A nanobody against archaeal ribosomal protein L24

A glutamate sits in the middle of the site, on a strand that offers a binder both a negative charge and backbone groups for hydrogen bonding. It belongs to the target, archaeal 50S ribosomal protein L24, a component of the large ribosomal subunit. The binder is a nanobody of 125 residues. All structures and binding outcomes here are computed predictions, with nothing measured in an assay.

Target sequence: MRRRKDGRGLPISPPSSSEEGWILKFGSPLSEDLRAKFKRRSVRPTVGDSVRIVRGEFRNIEGKVTKVLPKKGKVNVEGVTREKIKGGTAPAPIDASKVVVTAFNLEDKLRKRKLEGQ

Starting nanobody: DVQLVESGGGLVQPGGSLRLSCAASGFTFSEYSMGWFRQAPGKEREFIGAINSDGGRTYYAISERGRFTISRDNSKNTLYLQMNSLRPEDTAVYYCAANSDPDGLSPFPHRYGYWGQGTLVTVSS

Backbone model:
């Protein structure tokens, strides 16, 4: 499976035999508790994960991921929206790198096995 | 010992306004972020909004659409919830809660270590 290149300009160094370095931007850092428990520094977020936004206008807001936008490298977080000019609200997608995962949704057994080191 | 005491609840007509207060004691109020929650009969507890420790940032659940305003007065150890344009579905017991993370703006009840007893708001003709 081919991994996507980082779209934020020229890469500092190209990946050796894959796009793994380019795809790393679609990942979210883990909280310290999760890093210790699962022995990982980051994860690909999924719907239902609990996250804390750590940068930008929505910093320090927590919520559950409601949608994942992998091609754009973003997630939607419950309650994180902007007002439209004509009224109403729309989701405000957040870069995955700007959220910290604080709890996993482990309903998917394959994901659970992968995160637990299998 | 820590206490959070909500007040200001009562019966109000649809379209009316009500201001709730939450008096805090037994901890350093100015070091805590605060949240408002509510629970209607037979429903799960619902997040209303949160305010950071110095009052400089607020965050609201989408469903409020700007009808509710959270504020705090650290000199009086008091948290406030101003509710406007009240509707019958706003009928619930309203709770204030304290979170030891001074910057946290969290909808998750488990982030809040101290809770008040609640004040009943009834919106009816």
């Amino acid at each position: 499976m081919r991994r996507r290149k980082d779209g934020r300009g020229l890469p500092i160094s190209p990946p050796s035999s894959s796009e793994e370095g380019w795809i790393l931007k679609f990942g979210s850092p883990l909280s310290e508790d999760l890093r210790a428990k699962f022995k990982r520094r980051s994860v690909r977020p999924t719907v239902g994960d609990s996250v804390r936004i750590v940068r930008g206008e929505f910093r320090n807001i927590e919520g559950k991921v409601t949608k994942v936008l992998p091609k754009k490298g973003k997630v939607n977080v419950e309650g994180v929206t902007r007002e439209k000019i004509k009224g109403g609200t729309a989701p405000a997608p957040i870069d995955a790198s700007k959220v910290v995962v604080t709890a996993f949704n482990l309903e998917d057994k394959l994901r659970k096995r992968k995160l637990e080191g299998q | 010992d820590v206490q959070l005491v909500e007040s200001g609840g009562g019966l109000v007509q649809p379209g009316g306004s009500l201001r709730l207060s939450c008096a805090a004691s037994g901890f350093t109020f100015s070091e805590y972020s605060m949240g408002w929650f509510r629970q209607a009969p037979g429903k799960e507890r619902e997040f209303i909004g949160a305010i950071n420790s110095d009052g400089g940032r607020t965050y609201y659940a989408i469903s409020e659409r700007g009808r509710f305003t959270i504020s705090r007065d650290n000199s009086k150890n008091t948290l406030y919830l101003q509710m406007n344009s009240l509707r019958p579905e706003d009928t619930a017991v309203y709770y204030c809660a304290a979170n030891s993370d001074p910057d946290g703006l969290s909808p998750f009840p488990h982030r809040y270590g101290y809770w008040g007893q609640g004040t009943l708001v009834t919106v009816s003709s």

Numbering runs sequentially along each chain and follows no antibody scheme. The glutamate is target E62, and the starting binder lays its CDR3 loop along that strand. Binder L105 pairs with the strand backbone, while binder S106, P107, F108 and R111 gather around E62. Nearby, binder D101 forms a salt bridge with target R52, and Y59 in the binder's CDR2 rests against target I61 and G79. Each trial mutates the parent, meaning the best design so far, and is compared with it.

Trial 1. The model estimates that F108->S, in CDR3, sharply diminishes binding. In the parent, the phenylalanine ring lies across target S50, E62, G63 and K64. With serine, the binder cannot be placed on the target with confidence, so there are no new contacts to read. A small polar side chain probably leaves bare the surface that the ring covers. The parent stays.

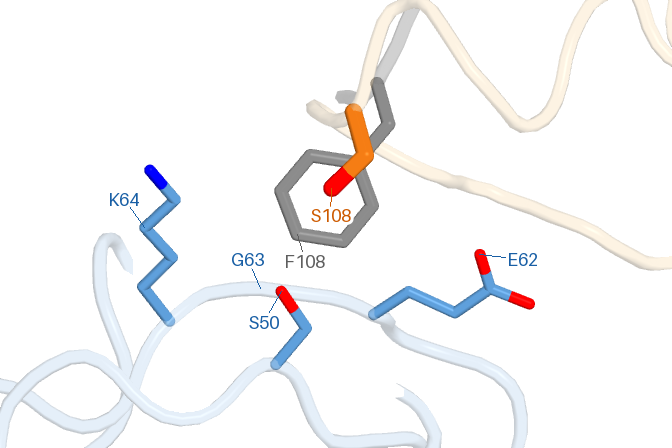
F108->S beside target S50, E62, G63 and K64, with the old side chain in gray, the new one in orange and target residues in blue. Each close-up shows one of several predicted models, with close polar atoms joined by dashes; the discussion ignores those that don't recur across predictions.

Trial 2. The binder with R57->L in CDR2 and D103->Y and S106->T in CDR3 is predicted to fall far short of the parent. Beforehand, binder R57 hydrogen-bonds to the backbone of target E57 and R59, binder D103 touches target N60, and binder S106 hydrogen-bonds to target E62. The variant has no reliable bound structure and is dropped. Leucine cannot make arginine's side-chain hydrogen bonds, and the other two mutations add bulk, but their effects cannot be separated.

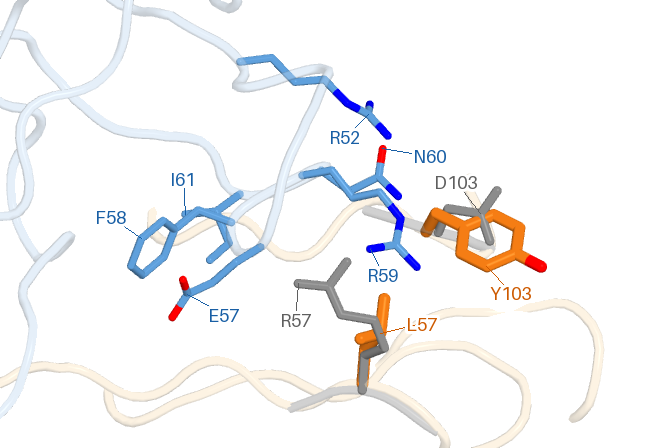
R57->L and D103->Y, laid onto the parent's pose, with target R52, E57, F58, R59, N60 and I61.

Trial 3. D103->N, S106->I and F108->P vs. the parent, in predicted binding: a large advantage to the parent, which is kept. No dependable docking emerges for this altered CDR3. Isoleucine lacks the hydroxyl that binder S106 offers target E62, and proline removes the aromatic ring while constraining the backbone. Losing the ring may be enough, judging from trial 1, though no mutation is isolated here.

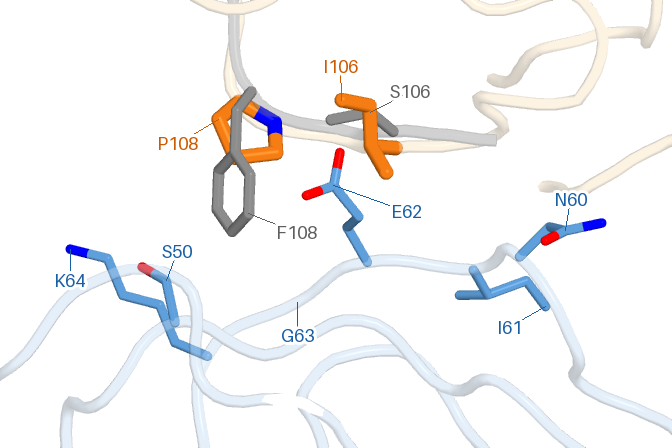
F108->P and S106->I, laid onto the parent's pose, with target S50 and N60 through K64.

Trial 4. Mutation L105->V | predicted affinity flag: DOWN, by a wide margin. This CDR3 leucine makes backbone hydrogen bonds with target N60 and E62 and leans on target I61. With valine, the model finds no convincing complex. Valine is still hydrophobic, but it is shorter and branches next to the backbone, so it may reach I61 poorly or disturb the pairing. Leucine stays.

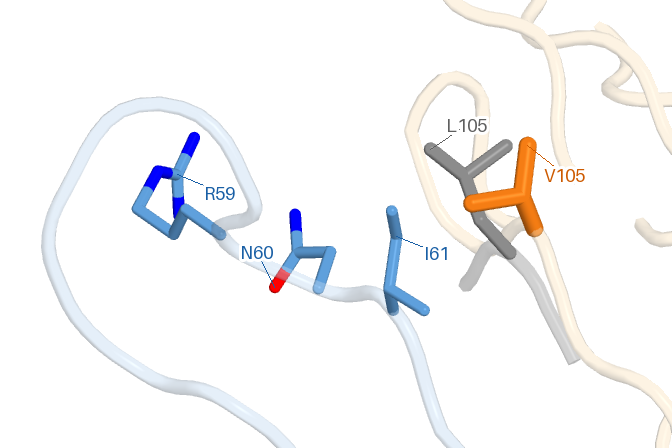
L105->V with target R59, N60 and I61.

Trial 5. By the model's estimate, R57->Q boosts binding. The CDR2 arginine hydrogen-bonds to the backbone of target E57 and R59, but also brings its positive charge close to that of R59. Glutamine keeps the bond to the R59 backbone and carries no charge. Relief of repulsion is a plausible reason for the gain, which comes even though the bond to target E57 is lost and binder D101 now sits near the like-charged target E62. This variant becomes the parent.

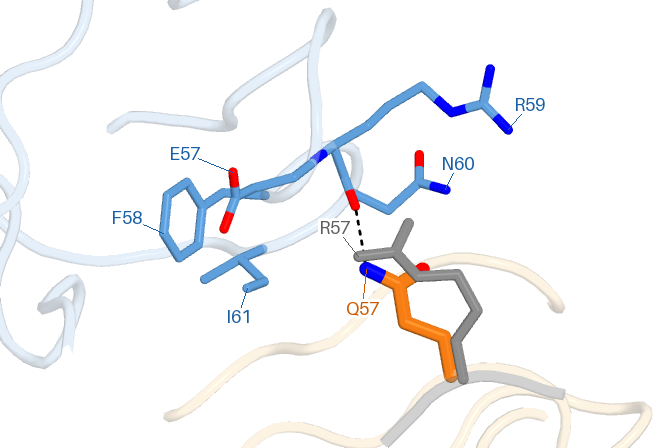
R57->Q with target E57, F58, R59, N60 and I61.

Trial 6. The binder with S100->R, G104->R and P109->E, all in CDR3, is predicted to outbind the parent. Binder G104 only grazes target R52 and N60. Arginine in its place forms a salt bridge with target E62 and lies against target R52, despite their shared positive charge. The close approach of binder D101 to E62 also disappears. Binder positions 100 and 109 make no lasting target contact before or after. The new salt bridge is a likely contributor, but it is not tested alone, and all three mutations carry forward.

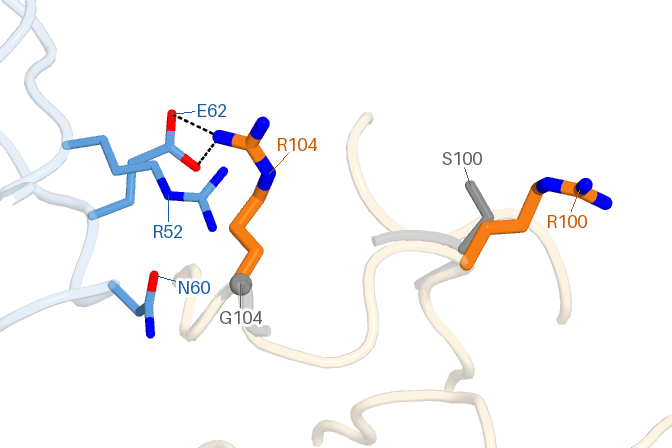
G104->R and S100->R with target R52, N60 and E62.

Trial 7. P107->M vs. the parent, in modelled binding: advantage to the variant. The CDR3 proline simply rests on target E62. Methionine makes a backbone-to-backbone hydrogen bond with E62 and extends over target G63, K64 and E78. Proline has no amide hydrogen to donate, so the gain may combine better strand pairing with a longer side chain. Elsewhere, binder R104 settles against E62 and binder D103 leaves target N60. M107 joins the parent.

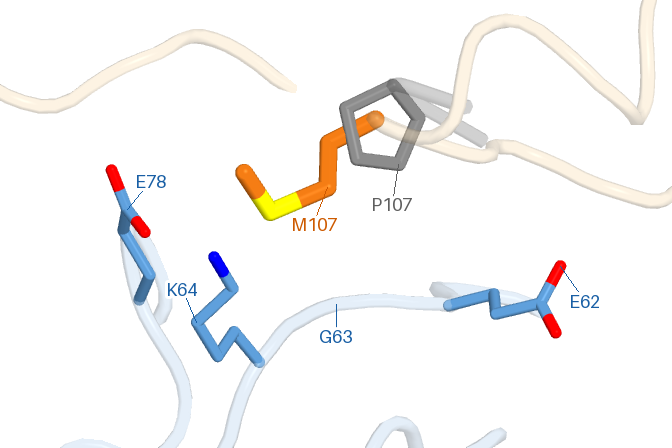
P107->M with target E62, G63, K64 and E78.

Trial 8. Mutation F108->Y | predicted affinity flag: FLAT. Tyrosine preserves the ring's contacts with target S50, E62, G63 and K64, and adds hydrogen bonds to S50 and to the backbone of G63 and K64. These bring no clear benefit, perhaps because they only repay the cost of taking the hydroxyl out of water. The parent keeps phenylalanine.

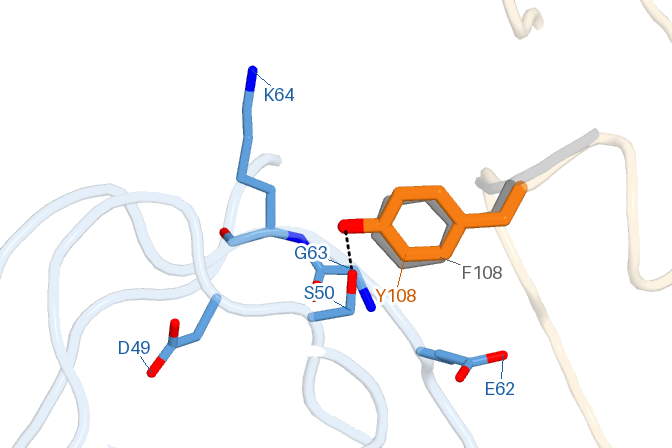
F108->Y with target D49, S50, E62, G63 and K64.

Trial 9. The model estimates that M107->G diminishes binding. Glycine retains the backbone hydrogen bond with target E62 but gives up methionine's contacts with target G63, K64 and E78. This suggests that the side chain contributes in its own right, although glycine may also make the loop too flexible. Methionine stays.

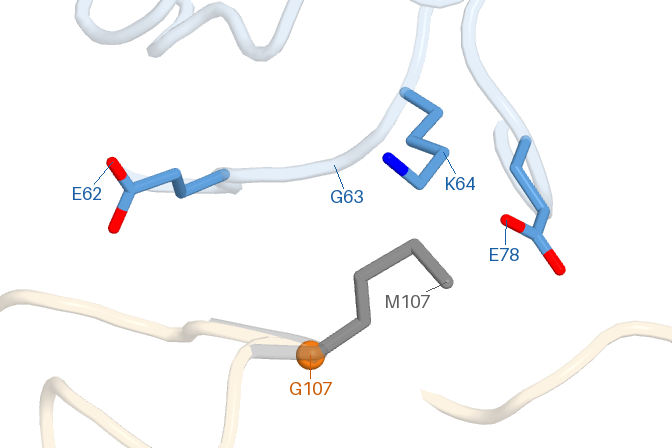
M107->G with target E62, G63, K64 and E78.

Trial 10. The binder with F108->L is expected to bind less well than the parent. Leucine still touches target S50 and E62 but no longer reaches target G63 and K64. Hydrophobicity alone seems insufficient on a patch that a broad, flat ring can span. The mutation is dropped.

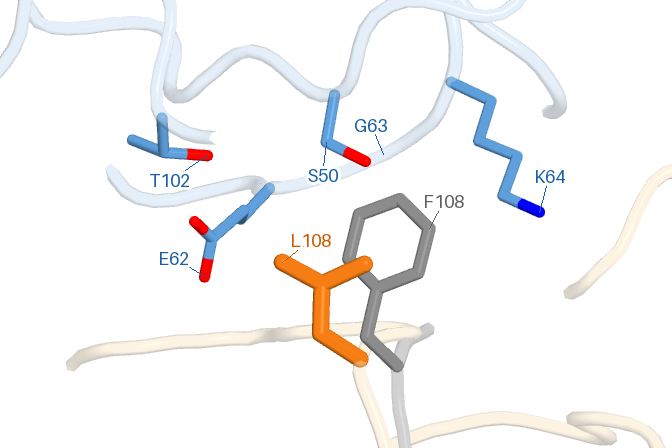
F108->L with target S50, E62, G63, K64 and T102.

Trial 11. E31->R vs. the parent, in computed binding: roughly a tie. This CDR1 position has no persistent contact with the target as either glutamate or arginine, which probably explains why even a charge reversal matters so little. The parent is unchanged.

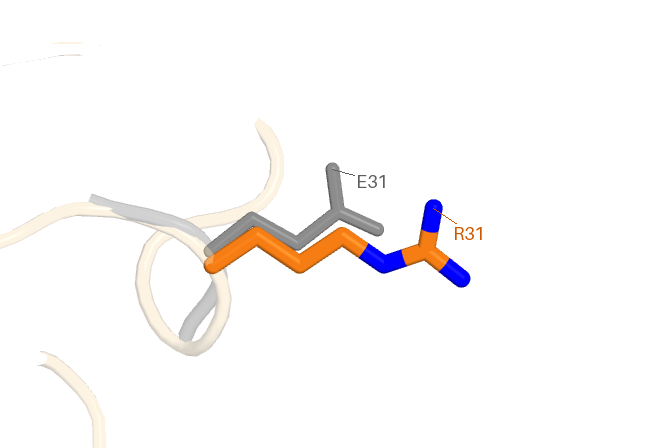
E31->R, with no target residue near enough to be drawn.

Trial 12. Mutation S106->D | predicted affinity flag: DOWN, steeply. The CDR3 serine hydrogen-bonds to target E62. Aspartate still touches E62, but replaces that bond with a negative charge next to the glutamate's own, and binder R104 loses its close packing against E62 as well. Repulsion at the centre of the interface is the likely cause. Serine is retained.

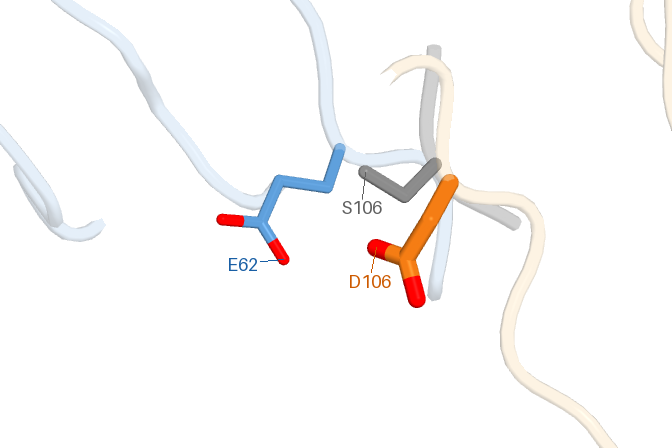
S106->D with target E62.

Trial 13. In the model's estimate, R104->W, L105->Q and R111->H together greatly weaken binding. Both CDR3 arginines trade their salt bridges with target E62 for hydrogen bonds from tryptophan and histidine. Binder Q105 keeps the backbone pairing with target N60 and E62 but loses leucine's contact with target I61, while binder D103 returns to N60. Weaker charge pairing and lost hydrophobic contact could both contribute, in unknown shares. None of the mutations is kept.

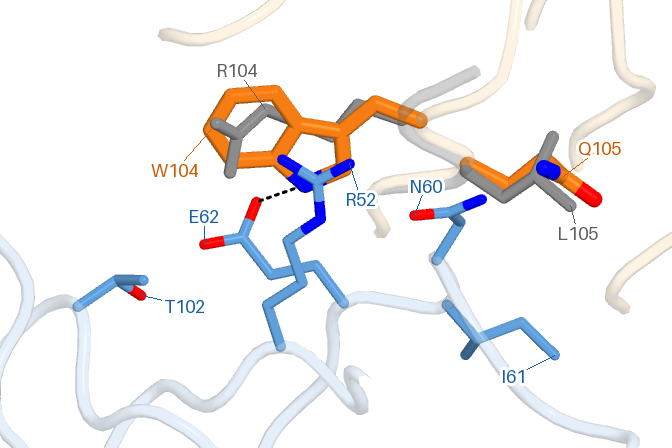
R104->W and L105->Q with target R52, N60, I61, E62 and T102.

Trial 14. The binder with Q57->R, M107->R and E109->Q is predicted to underperform the parent. Binder R57 regains its bond to the backbone of target E57, though the earlier charge conflict with target R59 is not evident here. Binder R107 keeps the backbone bond with target E62 and the contact with target G63. It forms a salt bridge with target E78, but also lies near the positive target K64. Binder position 109 still makes no steady contact, and binder R104 packs less closely on E62. Repulsion from K64 may offset the new bridge, but the combined mutations leave the cause open. The parent stands.

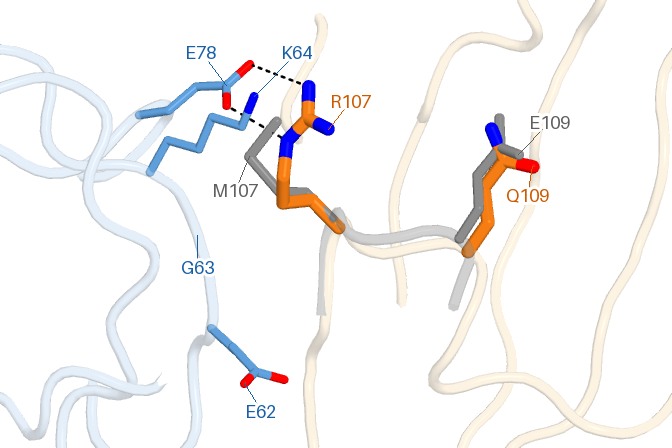
M107->R and E109->Q with target E62, G63, K64 and E78.

Trial 15. F108->I vs. the parent, in predicted binding: advantage to the parent. Isoleucine reaches target S50, E62 and K64 but, like leucine, misses target G63. Both aromatic residues tried here cover that glycine, which suggests that a flat ring fits best over the backbone it leaves exposed. Phenylalanine stays.

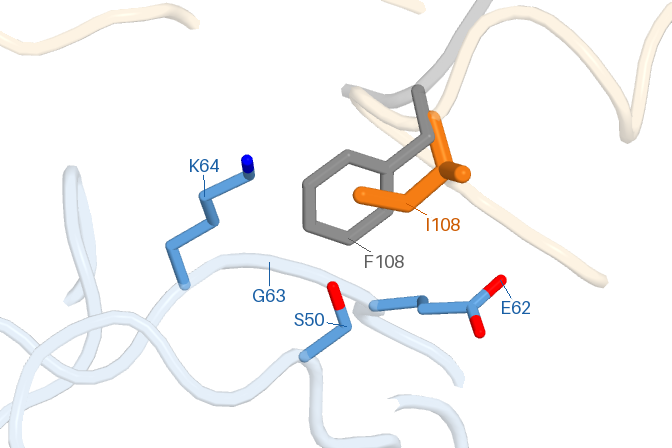
F108->I with target S50, E62, G63 and K64.

The best design overall is the one from trial 7, carrying R57->Q, S100->R, G104->R, P107->M and P109->E. It is predicted to bind far better than the start, and its interface is modelled with confidence.

Final nanobody: DVQLVESGGGLVQPGGSLRLSCAASGFTFSEYSMGWFRQAPGKEREFIGAINSDGGQTYYAISERGRFTISRDNSKNTLYLQMNSLRPEDTAVYYCAANRDPDRLSMFEHRYGYWGQGTLVTVSS

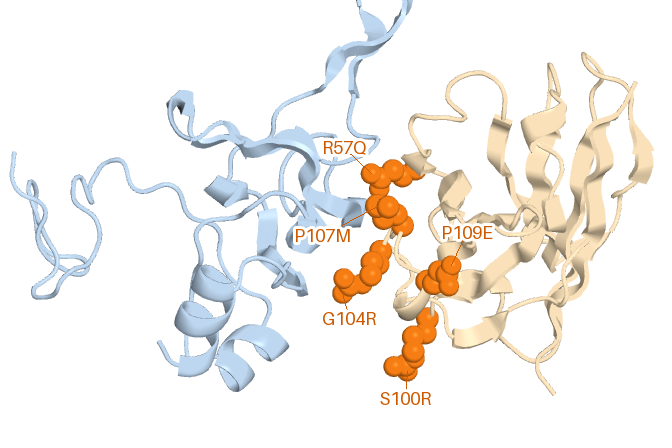
The whole final complex, with the target in pale blue, the binder in pale orange and the side chains that differ from the start as orange spheres.

For this target, the predictions favor a CDR3 that pairs its backbone with the strand at target N60 and E62, through binder positions 105 and 107. They favor leucine at 105, against target I61, and a long, uncharged side chain such as methionine at 107, over target G63, K64 and E78. Binder position 108 does best with an aromatic ring, either phenylalanine or tyrosine. Around target E62, the preferred arrangement is serine at binder position 106 and arginines at 104 and 111, although the arginines are tested only alongside other mutations. At the edge of the site, neutral glutamine at binder position 57 is preferred to arginine beside target R59. Binder Y59 and D101 also contact the target, but are never varied.

The predictions weigh most heavily against a negative charge at binder position 106, valine at 105 and serine at 108. They also disfavor aliphatic substitutes for the ring at 108, and proline or glycine at 107.